Learning what a glutaredoxin-family protein asks of an antibody

Let us begin with the target, a glutaredoxin-family protein from Gammaproteobacteria; the sequence here may be one domain of it.

Target sequence: MAAAALQLFSRRGCHLCEDFERALQAWLEVHAPGLALEVIDIDGDEDLRKRYNADVPLLMLGDRLVLQYFFESDRMAQVVRQHV

The binder is an antibody Fv, a heavy and a light variable domain. Its residues carry the prefix H: or L:, and residues without a prefix belong to the target. Numbers simply run along each chain as shown.

Starting design: VH: QVQLVQSGAEVKKPGSSVKVSCKASGGILGDYAISWVRQAPGQGLEWMGWIIPIDGTTNYAQKFQGRVIITADESSNTAYMELNSLKSEDTAVYYCAKENILWKDGSVRPLDGALDIWGQGTMVTVSS VL: DIVLTQTPLSLPVSLGDQASISCRSSQSILNEYGHSLLHWYLQKPGQSPKLLIYKVSNQYSGVPDRFSGSGSGTDFTLKISRVEAEDLGVYFCSQGLEDYPLTFGAGTKLELK

Everything that follows, structures and outcomes alike, is computed by modelling the complexes and scoring their interfaces; nothing has been measured, and whether any of these designs binds is unknown.

How does the starting design sit? The heavy chain covers a strand and the loop after it. In CDR-H1, H:Asp31 forms salt bridges with Arg64 and Arg75. In CDR-H3, H:Asn100 touches Leu65, H:Trp103 lies against Leu67, Glu72 and Arg75, H:Lys104 rests on Phe70, and H:Leu111 meets Tyr69. The backbone of H:Asp105 hydrogen-bonds to Glu72, although the two acids carry like charge. The light chain takes the neighbouring loop and helix. L:Tyr33 reaches Phe70, L:His35 contacts Ala54 and Tyr69, L:Tyr54 and L:Lys55 engage Asp55, and L:Gln59 and L:Asp65 hold Lys50. The surface is thus a mixture: greasy and aromatic in the middle, charged around it.

Problem. Trial 1 makes H:Trp103Tyr + L:Tyr33Trp, one swap in CDR-H3 and one in CDR-L1. An indole becomes a phenol on one chain, and the reverse happens on the other. What does the exchange do?

Solution. The new design is expected to be a stronger binder than the start, and it becomes the working design. H:Tyr103 keeps the old contacts with Leu67, Glu72 and Arg75 and adds a hydrogen bond to Arg75. L:Trp33 still touches Phe70 and now Tyr69 as well. A plausible reason is that each aromatic ring keeps its place while gaining a contact, but the swaps came together and cannot be credited separately.

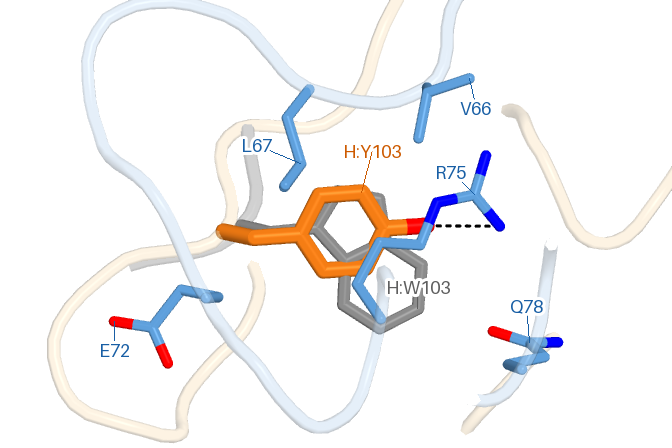
H:Trp103Tyr beside target residues Val66, Leu67, Glu72, Arg75 and Gln78, with the old side chain gray, the new one orange and the target's residues blue. In every panel, a dashed line is a polar contact in that particular model; only those that persist from model to model count as bonds in the text.

Problem. Trial 2 makes a single swap, H:Leu111Ile, late in CDR-H3. The two side chains have the same atoms, branched differently. Can so small a change matter?

Solution. Yes: the modelled interaction gets stronger, and isoleucine is carried forward. Leucine rested on Tyr69 alone, whereas isoleucine touches both Gln68 and Tyr69. Since nothing else was changed, the gain belongs to this swap, and the likely reason is that the altered branching fits this patch better.

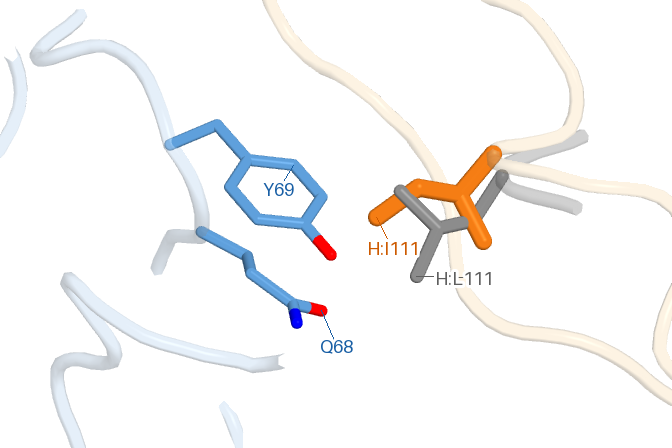
H:Leu111Ile beside target residues Gln68 and Tyr69.

Problem. Trial 3 combines H:Asp31Glu + H:Ile111Leu + L:Tyr54Arg. The first lengthens an acid in CDR-H1, the second puts leucine back in CDR-H3, and the third places a positive charge in the light-chain framework, near an acidic target residue. Do these help?

Solution. The combination is computed to be strongly unfavorable, and the working design stays as it was. Yet the contacts look respectable. H:Glu31 keeps both salt bridges, to Arg64 and Arg75; H:Leu111 still meets Gln68 and Tyr69; and L:Arg54 replaces a hydrogen bond to Asp55 with a salt bridge. The one listed loss is H:Ile28 coming away from Arg64. The contacts do not explain so large a drop, nor show which swap is to blame.

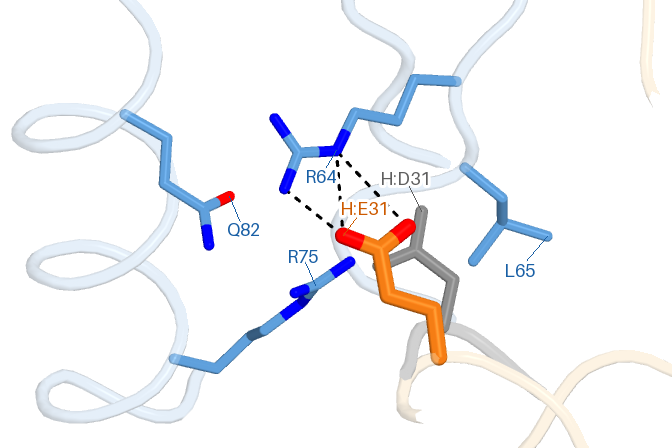
H:Asp31Glu beside target residues Arg64, Leu65, Arg75 and Gln82.

Problem. Trial 4 makes H:Ser107Glu + L:His35Tyr + L:Tyr54Asp. A serine in CDR-H3 becomes acidic, a histidine in CDR-L1 becomes tyrosine, and a framework tyrosine becomes aspartate. What should we expect with two new negative charges?

Solution. This version is expected to be a stronger binder, and all three swaps enter the working design. L:Tyr35 rests on Ala54 and Tyr69, where histidine had touched only Tyr69; its larger aromatic ring may well be useful there. L:Asp54 gives up a hydrogen bond to Asp55 and sits near that like charge, which looks like a cost. H:Glu107 has no steady target contact, before or after. Nearby, L:Asn58 gains hydrogen bonds to the backbone of Asn53 and Ala54, while L:Lys55 loses two of its own. The gain belongs to the group.

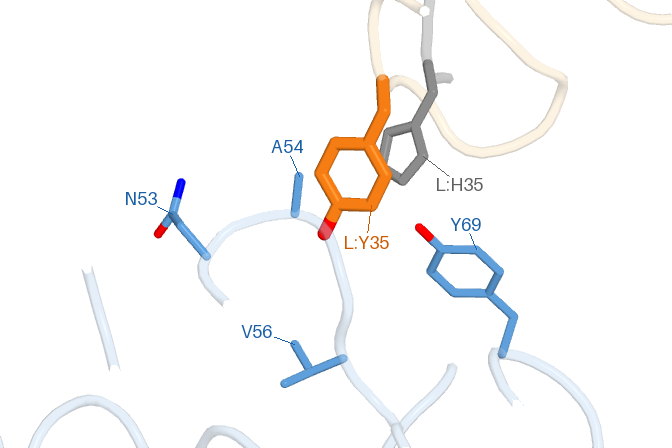
L:His35Tyr beside target residues Asn53, Ala54, Val56 and Tyr69.

Problem. Trial 5 makes H:Asp31Gln + H:Asn100Tyr + H:Ile111His. An acid loses its charge in CDR-H1, and two CDR-H3 residues become larger or more polar rings. Will the heavy chain hold?

Solution. The modelled interaction gets much weaker, and the working design is unchanged. Before, H:Asp31 paired with Arg64 and Arg75, H:Asn100 touched Leu65, and H:Ile111 covered Gln68 and Tyr69. Afterwards the model cannot place the binder reliably, so no new contacts can be described. Glutamine is neutral and cannot form the salt bridges of aspartate, which may contribute, but the three swaps cannot be separated.

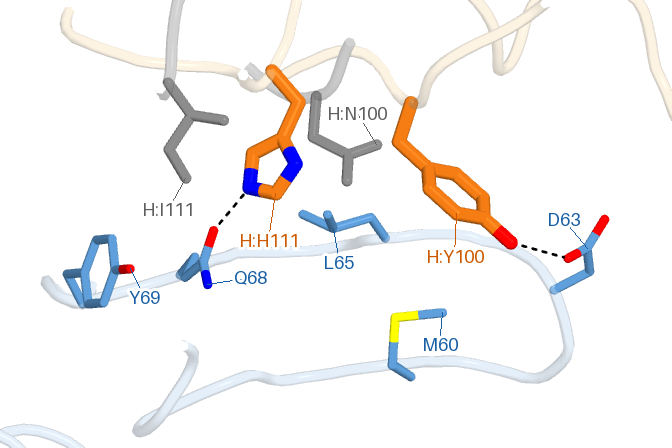
H:Ile111His and H:Asn100Tyr beside target residues Met60, Asp63, Leu65, Gln68 and Tyr69.

Problem. Trial 6 makes H:Leu102Tyr + H:Tyr103Phe + L:Trp33Tyr. Two neighbours in CDR-H3 change, one gaining a hydroxyl and the other losing it, while CDR-L1 returns to its starting residue. Is the aromatic character enough?

Solution. Apparently not: the trio is computed to be strongly unfavorable and is left behind. H:Phe103 keeps its contacts with Leu67, Glu72 and Arg75 but, having no hydroxyl, loses the hydrogen bond to Arg75. H:Tyr102 keeps Phe70 and drops Tyr69. L:Tyr33 also keeps only Phe70, where tryptophan had reached Leu16 and Tyr69 too. Thinner contact at all three positions fits the result, though their shares are unknown.

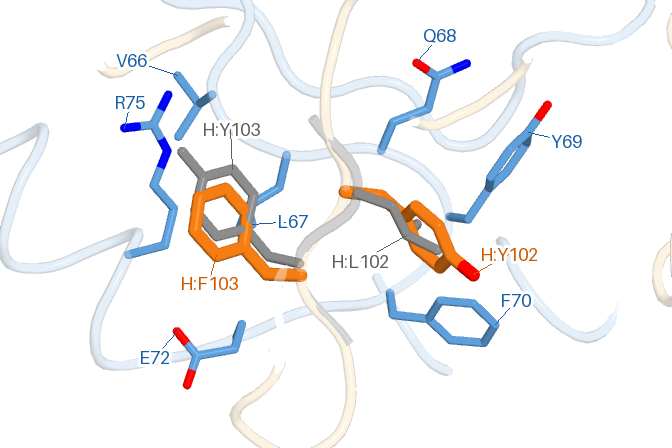
H:Tyr103Phe and H:Leu102Tyr beside target residues Val66, Leu67, Gln68, Tyr69, Phe70, Glu72 and Arg75.

Problem. Trial 7 makes H:Asp105Asn + L:Lys55Val. One swap removes a negative charge in CDR-H3 close to an acid of the target; the other removes a positive charge in CDR-L2. Do the two balance?

Solution. They do not; the variant is expected to be a much weaker binder, and the working design stands. L:Val55 still touches Ala54, but an uncharged side chain cannot keep the salt bridge to Asp55. H:Asn105 escapes the like charge of Glu72, yet the backbone hydrogen bond to Glu72 is gone as well. The lost polar contacts are a reasonable suspect, with the blame shared.

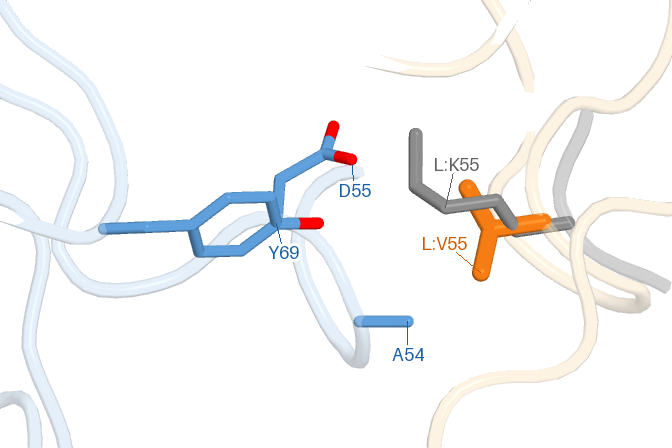
L:Lys55Val beside target residues Ala54, Asp55 and Tyr69.

Problem. Trial 8 returns to one position with H:Ile111Phe. The target offers a tyrosine here. Would a larger, aromatic partner be an improvement?

Solution. The swap is computed to be unfavorable, and isoleucine stays. Phenylalanine still touches Gln68 and Tyr69, so the direct contacts look alike. Around it, however, H:Leu102 and L:Tyr35 both lose their contact with Tyr69, and L:Asn58 loses a hydrogen bond to the backbone of Asn53. The bulkier ring probably disturbs its neighbours, and as the only swap it accounts for the loss.

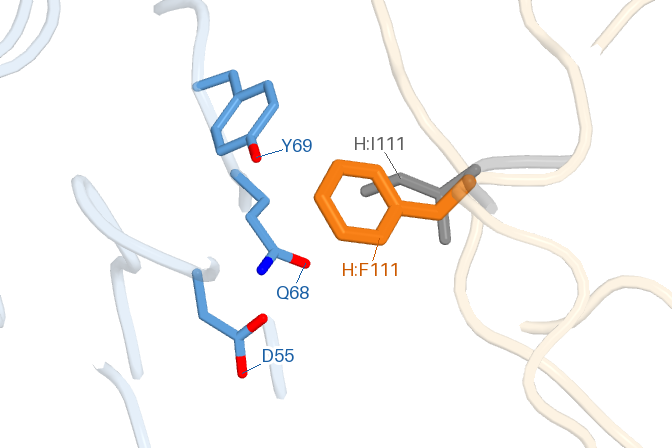
H:Ile111Phe beside target residues Asp55, Gln68 and Tyr69.

Problem. Trial 9 goes the other way in size with H:Ile111Ala + L:Tyr35His. Alanine is the smaller choice in CDR-H3, and histidine is the starting residue in CDR-L1. What happens to the centre of the interface?

Solution. The modelled interaction gets weaker, and neither swap is kept. H:Ala111 loses Tyr69 and only grazes Gln68, as one would expect of so short a side chain. L:His35 keeps Ala54 and Tyr69 and even gains a hydrogen bond to the backbone of Ala54. The visible loss is therefore at H:111, although the pairing prevents a firm verdict.

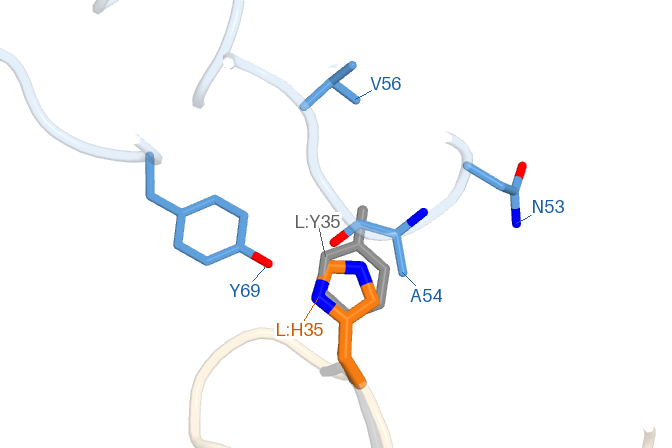
L:Tyr35His beside target residues Asn53, Ala54, Val56 and Tyr69.

Problem. Trial 10 makes one swap in CDR-L2, L:Gln59Ile, exchanging a polar side chain for a greasy one. Does this edge of the interface care?

Solution. Hardly: the variant is expected to bind about as well as before, and the working design keeps glutamine. The hydrogen bond to Lys50 runs from backbone to backbone, so it can survive a change of side chain, and it does. Isoleucine adds contact with Lys50, while L:Asp65 loses its salt bridge to the same lysine. Those changes may offset each other.

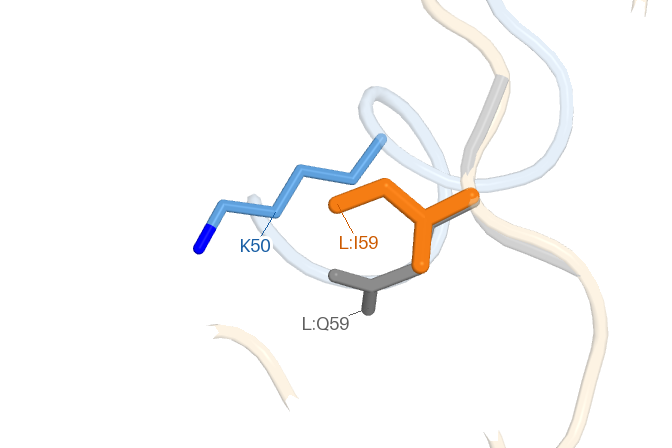
L:Gln59Ile beside target residue Lys50.

Problem. Trial 11 makes H:Lys104Glu + L:Trp33Tyr. A charge is reversed in CDR-H3, and the CDR-L1 tryptophan shrinks to tyrosine. Both positions face the same aromatic residue, so what is the sum?

Solution. The pair is computed to be unfavorable, and the working design continues unchanged. H:Glu104 still rests on Phe70, as lysine did. L:Tyr33 keeps Phe70 but loses Leu16 and Tyr69, which suits the idea that its smaller ring covers less. The reversed charge may matter too; the trial cannot tell us.

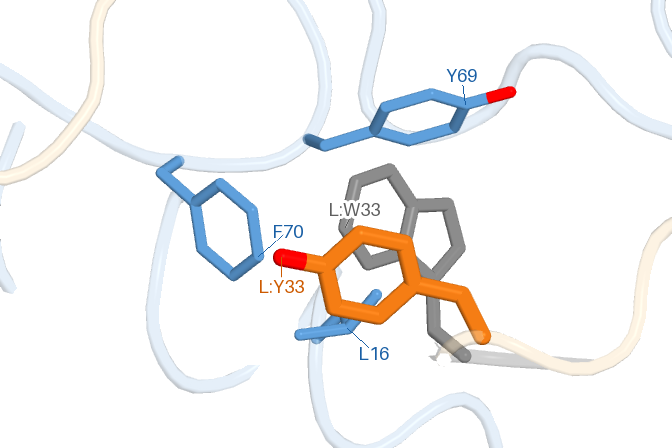
L:Trp33Tyr beside target residues Leu16, Tyr69 and Phe70.

Problem. Trial 12 makes H:Asp31Glu + H:Lys104Met + L:Lys55Arg. Charge is preserved in CDR-H1 and CDR-L2 but removed in CDR-H3. Are such conservative swaps safe?

Solution. Not together: this is expected to be a much weaker binder, and none is adopted. H:Glu31 keeps its salt bridges to Arg64 and Arg75, and H:Met104 stays on Phe70. L:Arg55 keeps Ala54 and Asp55 and adds hydrogen bonds to Tyr69 and the backbone of Ala54. Against that, H:Ile28 leaves Arg64, and L:Asn58 loses hydrogen bonds to Asp55 and the backbone of Asn53. The contacts are mixed and do not account for the size of the fall.

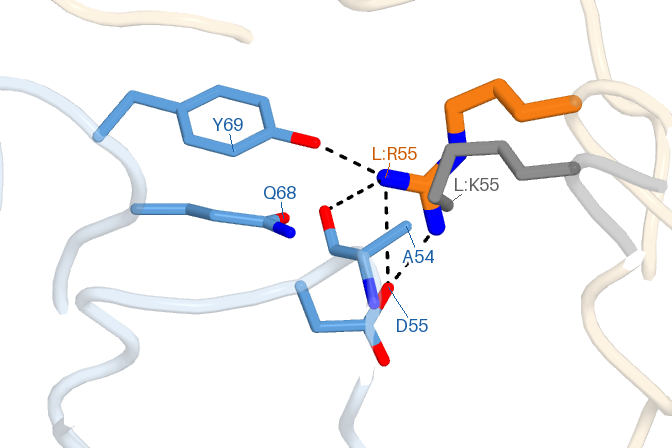
L:Lys55Arg beside target residues Ala54, Asp55, Gln68 and Tyr69.

Problem. Trial 13 makes H:Leu102Val + L:Tyr35Asp. The first trims a greasy side chain in CDR-H3; the second replaces an aromatic ring in CDR-L1 with a small acid. How much does the shared tyrosine contact count?

Solution. The modelled interaction gets much weaker, and the working design remains. H:Val102 keeps Phe70 but lets go of Tyr69. L:Asp35 has only marginal contact with Ala54 and Tyr69. Both swaps shorten a side chain near Tyr69, and the lost coverage there is a likely cause, divided between them in unknown parts.

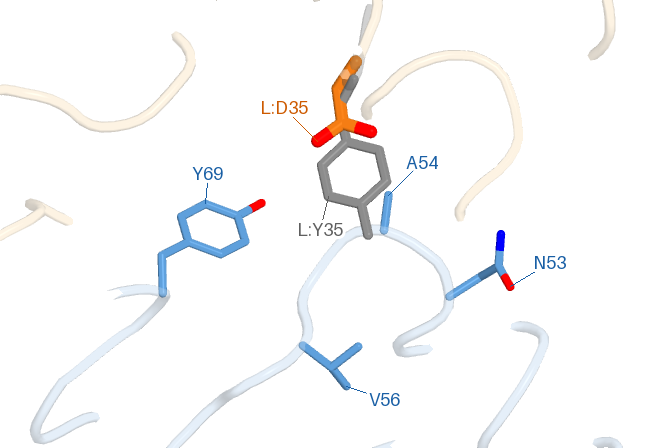
L:Tyr35Asp beside target residues Asn53, Ala54, Val56 and Tyr69.

Problem. Trial 14 tests H:Asn100Leu alone. This CDR-H3 residue faces a leucine on the target. Should greasy meet greasy?

Solution. The swap is computed to be unfavorable, so asparagine stays. Both side chains touch Leu65, and no other contact change is seen. The contacts do not explain the loss, but the swap was made alone, so the preference for asparagine over leucine is clear within the predictions.

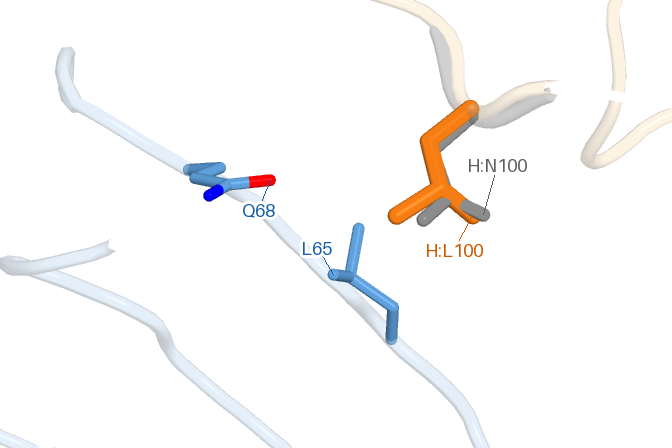
H:Asn100Leu beside target residues Leu65 and Gln68.

Problem. Trial 15 makes H:Gly106Leu + L:Asn58Ile + L:Ser61Lys. A glycine in CDR-H3 gains a side chain, and CDR-L2 trades a polar residue for a greasy one and a small residue for a charged one. What becomes of the loops?

Solution. The trio is expected to be a much weaker binder, and it is not carried forward. H:Leu106 loses the backbone hydrogen bond to Glu72 and only brushes Glu72 and Asp74. L:Ile58 touches Arg51 and Ala54, but its hydrocarbon side chain cannot replace the hydrogen bonds asparagine made to Asp55 and to the backbone of Asn53 and Ala54. L:Lys61 grazes Arg51 much as serine did. The lost hydrogen bonds fit the fall, without isolating one swap.

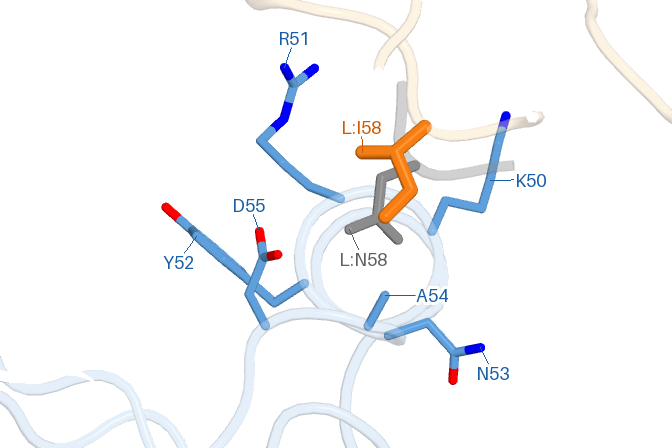
L:Asn58Ile beside target residues Lys50, Arg51, Tyr52, Asn53, Ala54 and Asp55.

The best design overall is therefore the one reached in trial 4. It carries H:Trp103Tyr, H:Ser107Glu, H:Leu111Ile, L:Tyr33Trp, L:His35Tyr and L:Tyr54Asp, and it is predicted to be a far stronger binder than the start.

Final design: VH: QVQLVQSGAEVKKPGSSVKVSCKASGGILGDYAISWVRQAPGQGLEWMGWIIPIDGTTNYAQKFQGRVIITADESSNTAYMELNSLKSEDTAVYYCAKENILYKDGEVRPIDGALDIWGQGTMVTVSS VL: DIVLTQTPLSLPVSLGDQASISCRSSQSILNEWGYSLLHWYLQKPGQSPKLLIDKVSNQYSGVPDRFSGSGSGTDFTLKISRVEAEDLGVYFCSQGLEDYPLTFGAGTKLELK

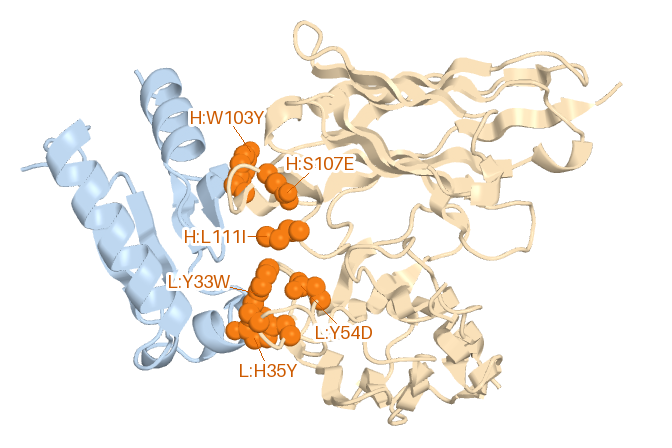
The whole final complex, target pale blue and binder pale orange, with the side chains that differ from the starting design shown as orange spheres.

What, then, does this target want from a binder? The predictions favor good cover over Tyr69 and Phe70. H:111 gives the clearest lesson: isoleucine beats both leucine and phenylalanine when each is compared alone, and alanine also loses, though in company. Around it, the best design has leucine at H:102, tryptophan at L:33 and tyrosine at L:35; every replacement tried there after trial 4 belongs to a losing group. At H:103, tyrosine combines ring contact with a hydrogen bond to Arg75.

Charge and polarity matter at the rim. The predictions favor aspartate at H:31 facing Arg64 and Arg75, lysine at L:55 facing Asp55, and asparagine at L:58 for its hydrogen bonds, but the evidence comes from combined swaps. Even charge-preserving changes at H:31 and L:55 appear only in losing groups. At H:100, asparagine is preferred to leucine on direct evidence. H:Asp105 and H:Gly106 are best left alone, since their backbones hold Glu72 and the groups that changed them fared much worse. L:59 is more forgiving, accepting isoleucine with little predicted change.

What should be avoided? Too much bulk or too little at H:111, lost cover over Tyr69, and greasy residues where L:55 and L:58 make polar contacts. Above all, a preserved contact is no guarantee: several swaps kept theirs and were still predicted to weaken the design.